# Side chain by side chain: a minibinder for ModE

The target is the molybdenum transporter regulator ModE from Neisseriaceae, possibly a single domain of it: MKTSARNQLVGTVKSIKHGAVNDEIIVTLSGGQELAATITCDSREYLELKEGKPVVALIKSTSVIIATDAAHIKLSARNRLTGTISNISRGAVYSLVEIDLGNDVSIIAGITIESSDGLDLHVGQTATALFKAGSVILGVPA

The starting design is a 66-residue minibinder: SKEWKVGDGEPELQREFAAALKETGKSAAEIVEIRVAGIKSKVEKEIMRDLYASVFKRVLAKLAAQ

The predicted pose of the binder on its target:
């Protein structure tokens, strides 16, 4: 199992907020969940993003943090998607933890074995996937 | 199949794909299949094949030009 695994999430552009340096793109995923991507203005223009445009979001599994405690830890991660752990695949260095977000959408976090053991993760447990908007790569059909 | 554009981060993805070609000796098609193997939806798997194939096409074009 490779640490280079990526999440490949299909969706559509919901909104674009223009910033001074970067633009924030809100994407509605195929199951109704939303995520934010922060990309350069040049990238938004290149991709010709507009509301309703089909997009794919790519997020490295190792860029996804798992939170299992109801206690609020303030992090700079813009994306917080809560679901149920549906699979844990233990590797030599990393565990791949799949979180079912509902409506046939899942997200995978690649965490160290030490972290997986320390969090006492199990299938059926509620968990939140956390990842930065800047960690999202967007692609569009030409 | 449709050609796909990828925004910020494509250079990193291209380096990753070029490294995979060199390190594994596998064809681009084989590497794409490995990367999409975990996708359950047939429609979404085909979408991702097209996206990754577009990136590989650009990688292979660069290698052929040099």
């Amino acid at each position: 199992m490779k640490t280079s695994a990526r999440n490949q999430l299909v969706g559509t552009v919901k909104s674009i907020k223009h910033g001074a340096v970067n633009d924030e793109i809100i994407v509605t995923l195929s199951g109704g969940q939303e995520l934010a991507a922060t990309i350069t203005c040049d990238s938004r223009e290149y991709l010709e993003l507009k509301e309703g445009k089909p997009v794919v979001a790519l997020i490295k599994s190792t860029s996804v943090i798992i939170a299992t405690d109801a206690a609020h830890i303030k992090l700079s991660a813009r994306n917080r998607l809560t679901g149920t752990i549906s699979n844990i695949s233990r590797g030599a260095v990393y565990s791949l933890v799949e979180i079912d977000l509902g409506n046939d959408v899942s997200i995978i976090a690649g965490i160290t074995i030490e972290s997986s053991d320390g969090l006492d993760l199990h299938v059926g447990q509620t968990a939140t996937a956390l990842f930065k908007a800047g960690s999202v790569i967007l692609g569009v059909p030409a | 199949s449709k050609e796909w554009k990828v925004g910020d981060g494509e250079p990193e993805l291209q380096r990753e794909f070029a490294a995979a070609l060199k390190e594994t000796g596998k064809s681009a098609a084989e590497i794409v299949e490995i990367r999409v193997a975990g996708i359950k939806s047939k429609v979404e798997k085909e979408i991702m094949r097209d996206l990754y194939a577009s990136v590989f096409k650009r990688v292979l074009a660069k290698l052929a030009a040099q």

The site lies mostly on the target's strands. The binder's short strand and its flanking loops form backbone hydrogen bonds with target L138, V140 and A142, and one of those loops reaches T40 and S43. The binder's first helix faces the positively charged target residues R6 and K60, while its third lies over Q8, V10, V56 and L58.

Every complex described here is a computed model, and every outcome is a prediction rather than a measurement.

## The loop after the binder's strand

What does D to L at position 8 do to the starting design? The modelled interaction gets much weaker. Binder D8 rests against target T40 and hydrogen bonds to both its side chain and its backbone, while its own backbone bonds to target S43. With leucine, the binder has no reliable placement. Leucine's side chain cannot form hydrogen bonds, so the mutation probably removes a polar anchor.

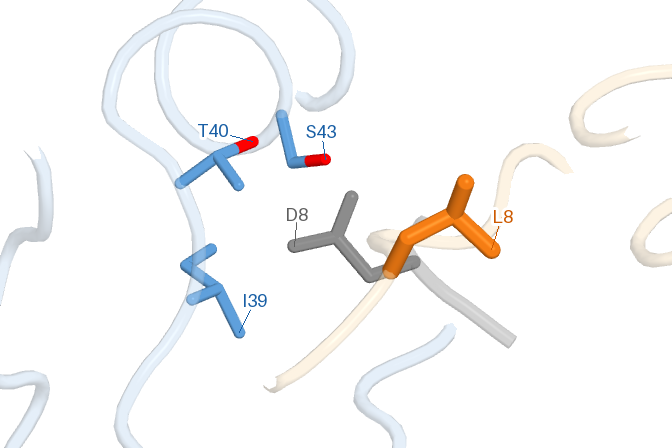
D to L at position 8 beside target I39, T40 and S43, with the old side chain in gray, the new one in orange and target residues in blue. Each close-up shows one of several predicted models, with close polar atoms joined by dashes; only those that persist from model to model count as bonds in the text.

How about G to F at position 9, next along the loop? This also weakens the predicted interaction sharply. Binder G9 only grazes target I137, and the variant's binding position is uncertain. The ring may lack room, or the loop may need a backbone shape that glycine adopts more easily.

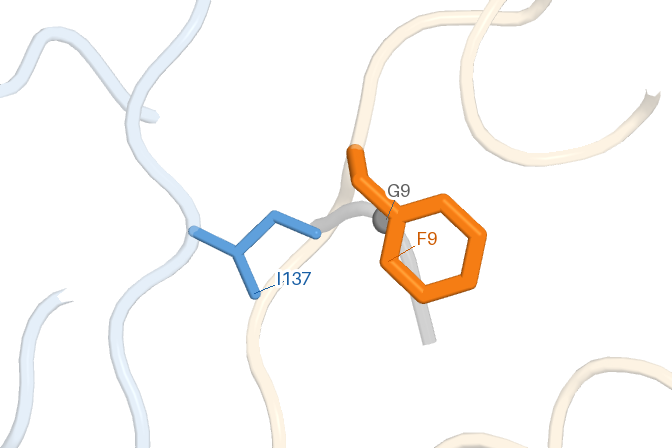
G to F at position 9, shown with target I137.

## The strand and the helices facing the target

What happens with W to F at position 4, in the binder's strand? The modelled interaction gets stronger, making this the best design so far. W4 lies against target V56, G139, V140 and P141, whereas F4 keeps to V140 and P141. Elsewhere, binder E12 gains a salt bridge with target R6, and binder R35 no longer sits close to that like charge. The smaller ring may let the binder settle into better charge pairing.

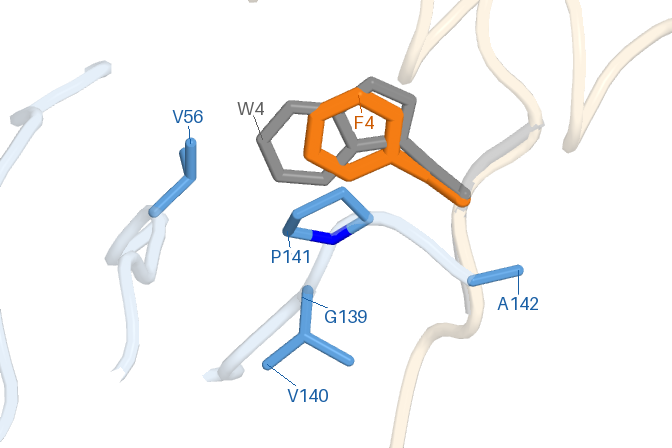
W to F at position 4, with target V56, G139, V140, P141 and A142.

With F4 carried forward, what does Y to W at position 52 bring? Predicted binding strengthens, and W52 joins the best design so far. In the third helix, Y52 both touches and hydrogen bonds to target Q8, while tryptophan keeps only the hydrogen bond. The gains appear elsewhere: binder L13 meets target I137, binder L51 meets target L58, and binder E16 forms a salt bridge with target K60. The larger ring perhaps adjusts how the helices sit.

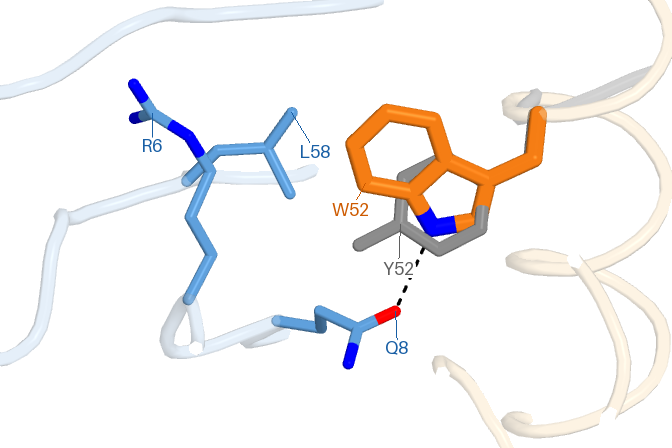
Y to W at position 52, near target R6, Q8 and L58.

How does L to W at position 13, in the first helix, fare? The modelled interaction becomes far weaker. Binder L13 nestles against target R6, L58 and I137. Tryptophan keeps I137 but trades the others for K60, and the salt bridge between binder E12 and target R6 disappears. The bulky ring seems a poor fit for the space that leucine fills.

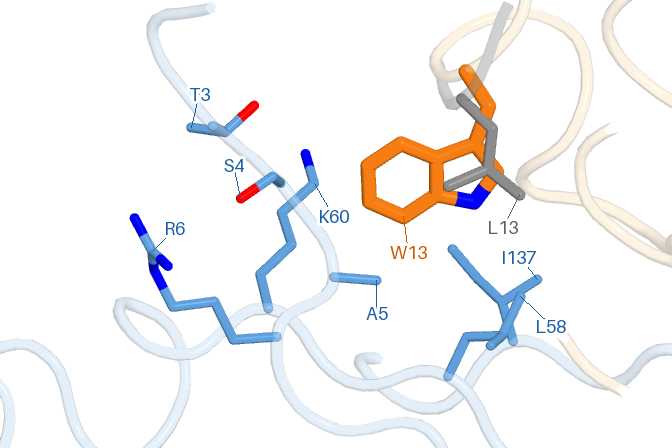
L to W at position 13, among target residues including R6, L58, K60 and I137.

Back on the strand, what follows from F to L at position 4? Predicted binding drops steeply. In the best design so far, F4 touches target G139, V140 and P141. Leucine touches V140, P141 and A142, while binder K2 and K5 lose their packing against target P141 and A142, respectively. Both aromatic residues do better here, suggesting that a flat ring helps seat this stretch of the binder.

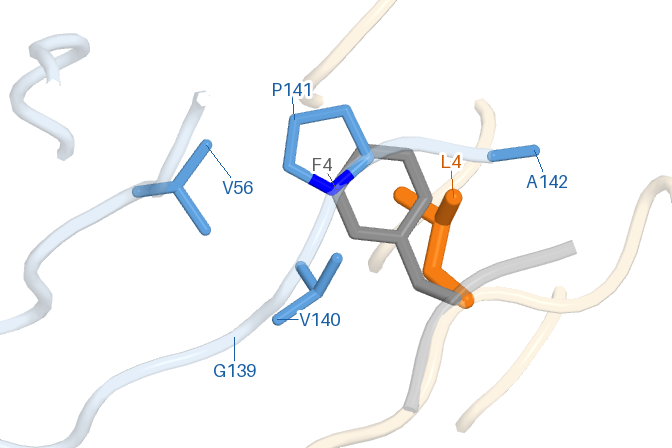
F to L at position 4, with target V56 and G139 through A142.

What is the effect of I to A at position 47, in the third helix? It makes the modelled interaction weaker. Binder I47 leans on target V10, whereas alanine makes no lasting contact. Its methyl group is probably too short to cover that hydrophobic spot.

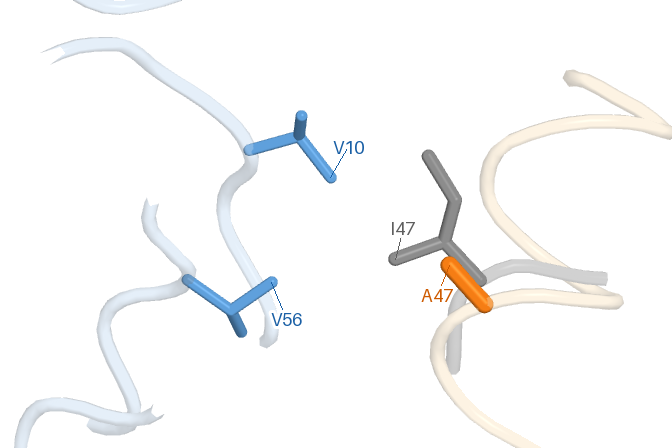
I to A at position 47, shown with target V10 and V56.

And W to S at position 52, further along that helix? The predicted interaction is much weaker. W52 hydrogen bonds to target Q8, but the serine variant cannot be placed on the target with confidence. Serine can form hydrogen bonds too, so the likely problem is the lost reach and bulk of an aromatic side chain.

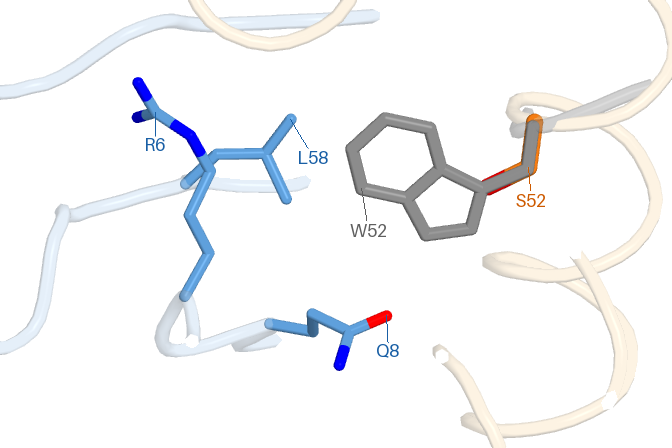
W to S at position 52, with the variant laid onto the earlier design's pose beside target R6, Q8 and L58.

## In and around the loop and helix contacts

What comes of G to V at position 7, just past the strand? Modelled binding weakens greatly. Binder G7 makes a backbone hydrogen bond with target L138, and with valine no dependable arrangement of the complex emerges. A branched side chain may crowd the target or strain the loop.

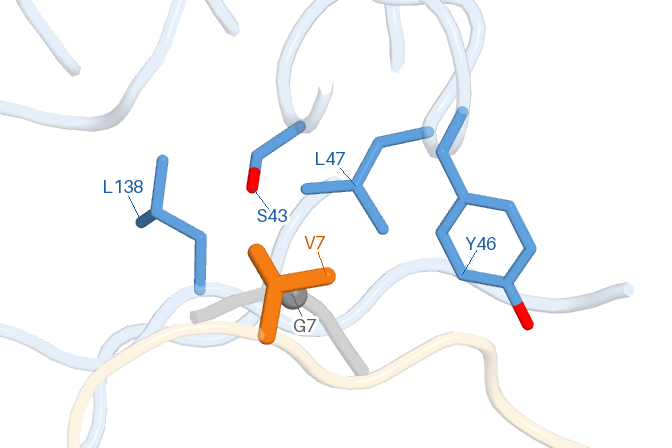
G to V at position 7, near target S43, Y46, L47 and L138.

How does the design respond to F to M at position 56, in the third helix? The modelled interaction gets stronger, so M56 is carried forward with F4 and W52. Neither residue at position 56 touches the target steadily. Binder W52 gains packing against target Q8, although binder R35 again approaches the like-charged target R6. Flexible methionine might alter the binder's internal packing, but the contacts do not clearly explain the gain.

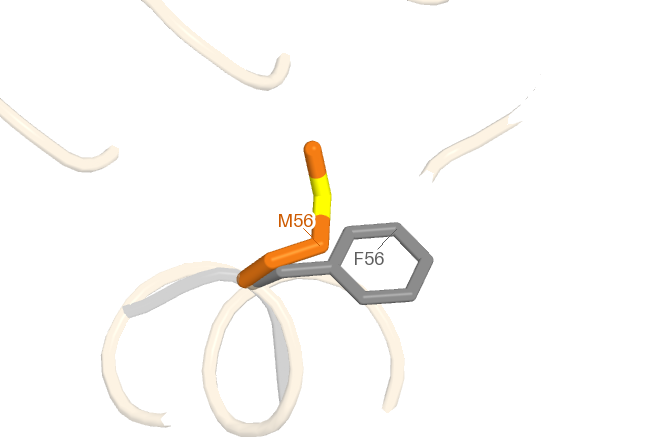
F to M at position 56, with no target residue close enough to draw.

What about L to F at position 13? A large loss in predicted binding follows. L13 now touches target R6 and I137, and phenylalanine keeps both while adding L58, so the contacts alone do not account for the result. Together with the tryptophan variant, it suggests that a rigid ring suits this spot less well than leucine, even when it touches more of the target.

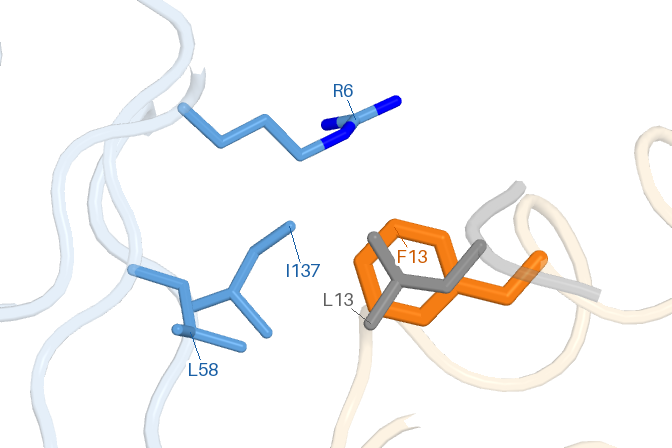
L to F at position 13, beside target R6, L58 and I137.

Where does F to N at position 17, also in the first helix, leave the design? The modelled interaction stays about the same, and the mutation is not kept. Neither side chain has a steady target contact. Binder W52 loses its packing against target Q8 while binder R35 moves clear of target R6, changes that may offset each other.

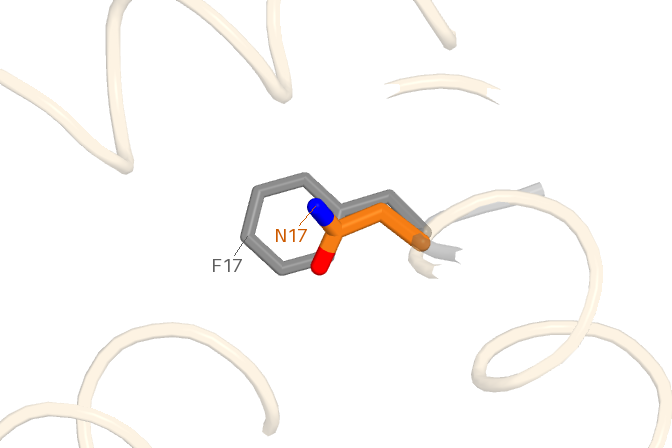
F to N at position 17, with no target residue within drawing range.

What does K to P at position 42 do? Predicted binding is essentially unchanged, and K42 stays. Neither residue engages the target consistently. Proline often disrupts helices, but this position is near the start of the third helix, where it is usually easier to accommodate.

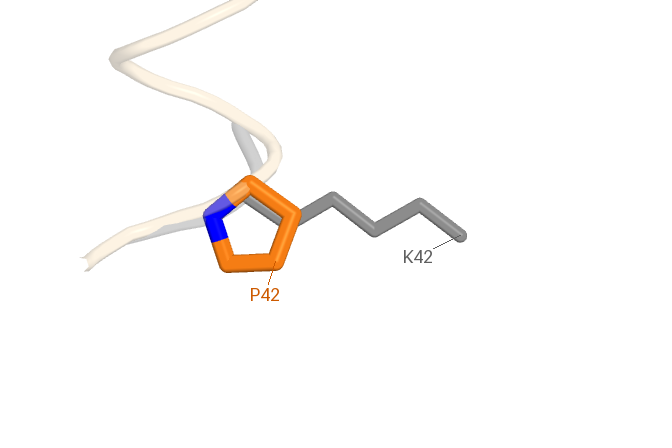
K to P at position 42, with no target residue near enough to show.

Returning to the loop, how does G to L at position 7 turn out? The modelled interaction gets far weaker. Leucine preserves glycine's backbone bond to target L138 and adds packing against target I39, S43, L47 and L138. However, binder D8 now bonds to target S43 through its side chain instead of its backbone, and binder K2 loses touch with target P141. Since valine also fares badly, the loop probably depends on glycine's small size or backbone freedom.

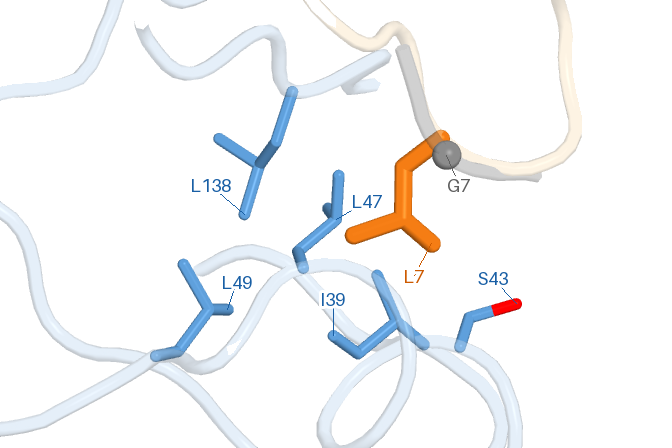
G to L at position 7, among target I39, S43, L47, L49 and L138.

## The third helix near target V10 and S30

What changes with E to N at position 44? The predicted interaction holds roughly level, so E44 remains. Glutamate touches target V10 and hydrogen bonds to target S30, while the neutral asparagine keeps only the V10 contact. The charge and the hydrogen bond appear to contribute little.

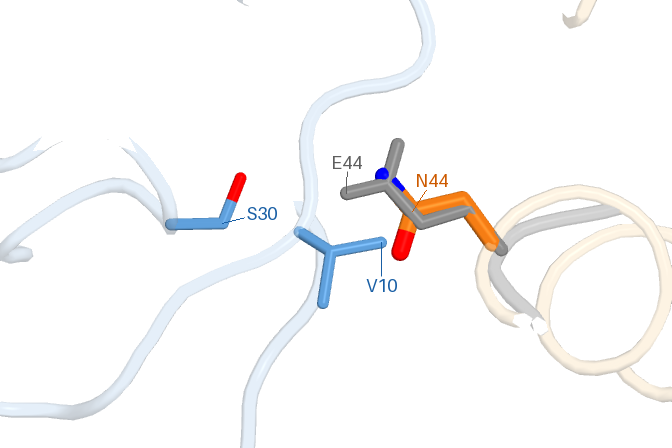
E to N at position 44, with target V10 and S30.

And what of E to D at position 44? Again there is no real change in modelled binding, and the best design so far stands. Aspartate retains the charge and the contact with target V10, but the shorter side chain loses the bond to target S30. Water may readily substitute for that bond.

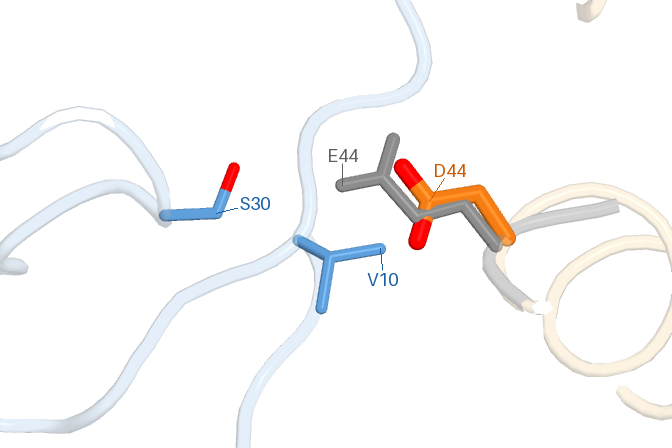
E to D at position 44, with target V10 and S30.

## What ModE wants from a binder

The best design overall combines W to F at position 4, Y to W at position 52 and F to M at position 56. Its modelled interaction is far stronger than that of the starting design, and its interface is predicted with confidence.

Its sequence is: SKEFKVGDGEPELQREFAAALKETGKSAAEIVEIRVAGIKSKVEKEIMRDLWASVMKRVLAKLAAQ

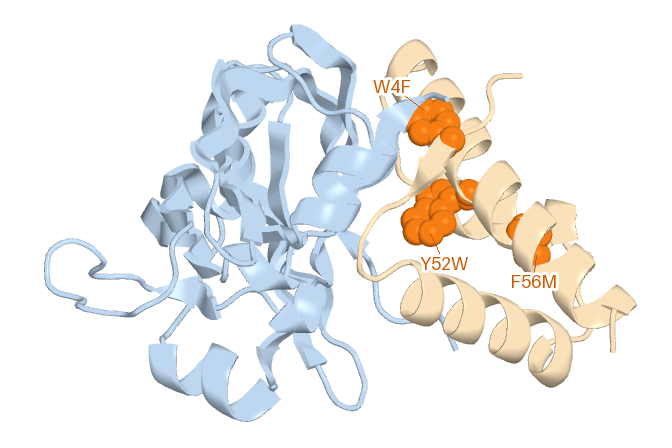
The whole final complex, with the target in pale blue, the binder in pale orange and the side chains that differ from the start as orange spheres.

The predictions favor a binder whose backbone pairs with target L138, V140 and A142. At binder position 4, against target V140 and P141, they prefer phenylalanine to tryptophan, and strongly prefer it to leucine. In the following loop they favor glycine at positions 7 and 9, and aspartate at position 8 to hydrogen bond with target T40. Every hydrophobic replacement tried in that loop is costly.

On the binder's helices, the predictions favor leucine at position 13, with the acidic E12 and E16 nearby pairing with the basic patch of target R6 and K60. They also favor isoleucine at position 47 to reach target V10, tryptophan at position 52 to bond with target Q8, and methionine at position 56, away from direct contact. Positions 17, 42 and 44 tolerate the mutations tried. The changes to avoid are an aromatic ring at position 13, small side chains at positions 47 and 52, and added bulk at the loop glycines, even where it creates new contacts.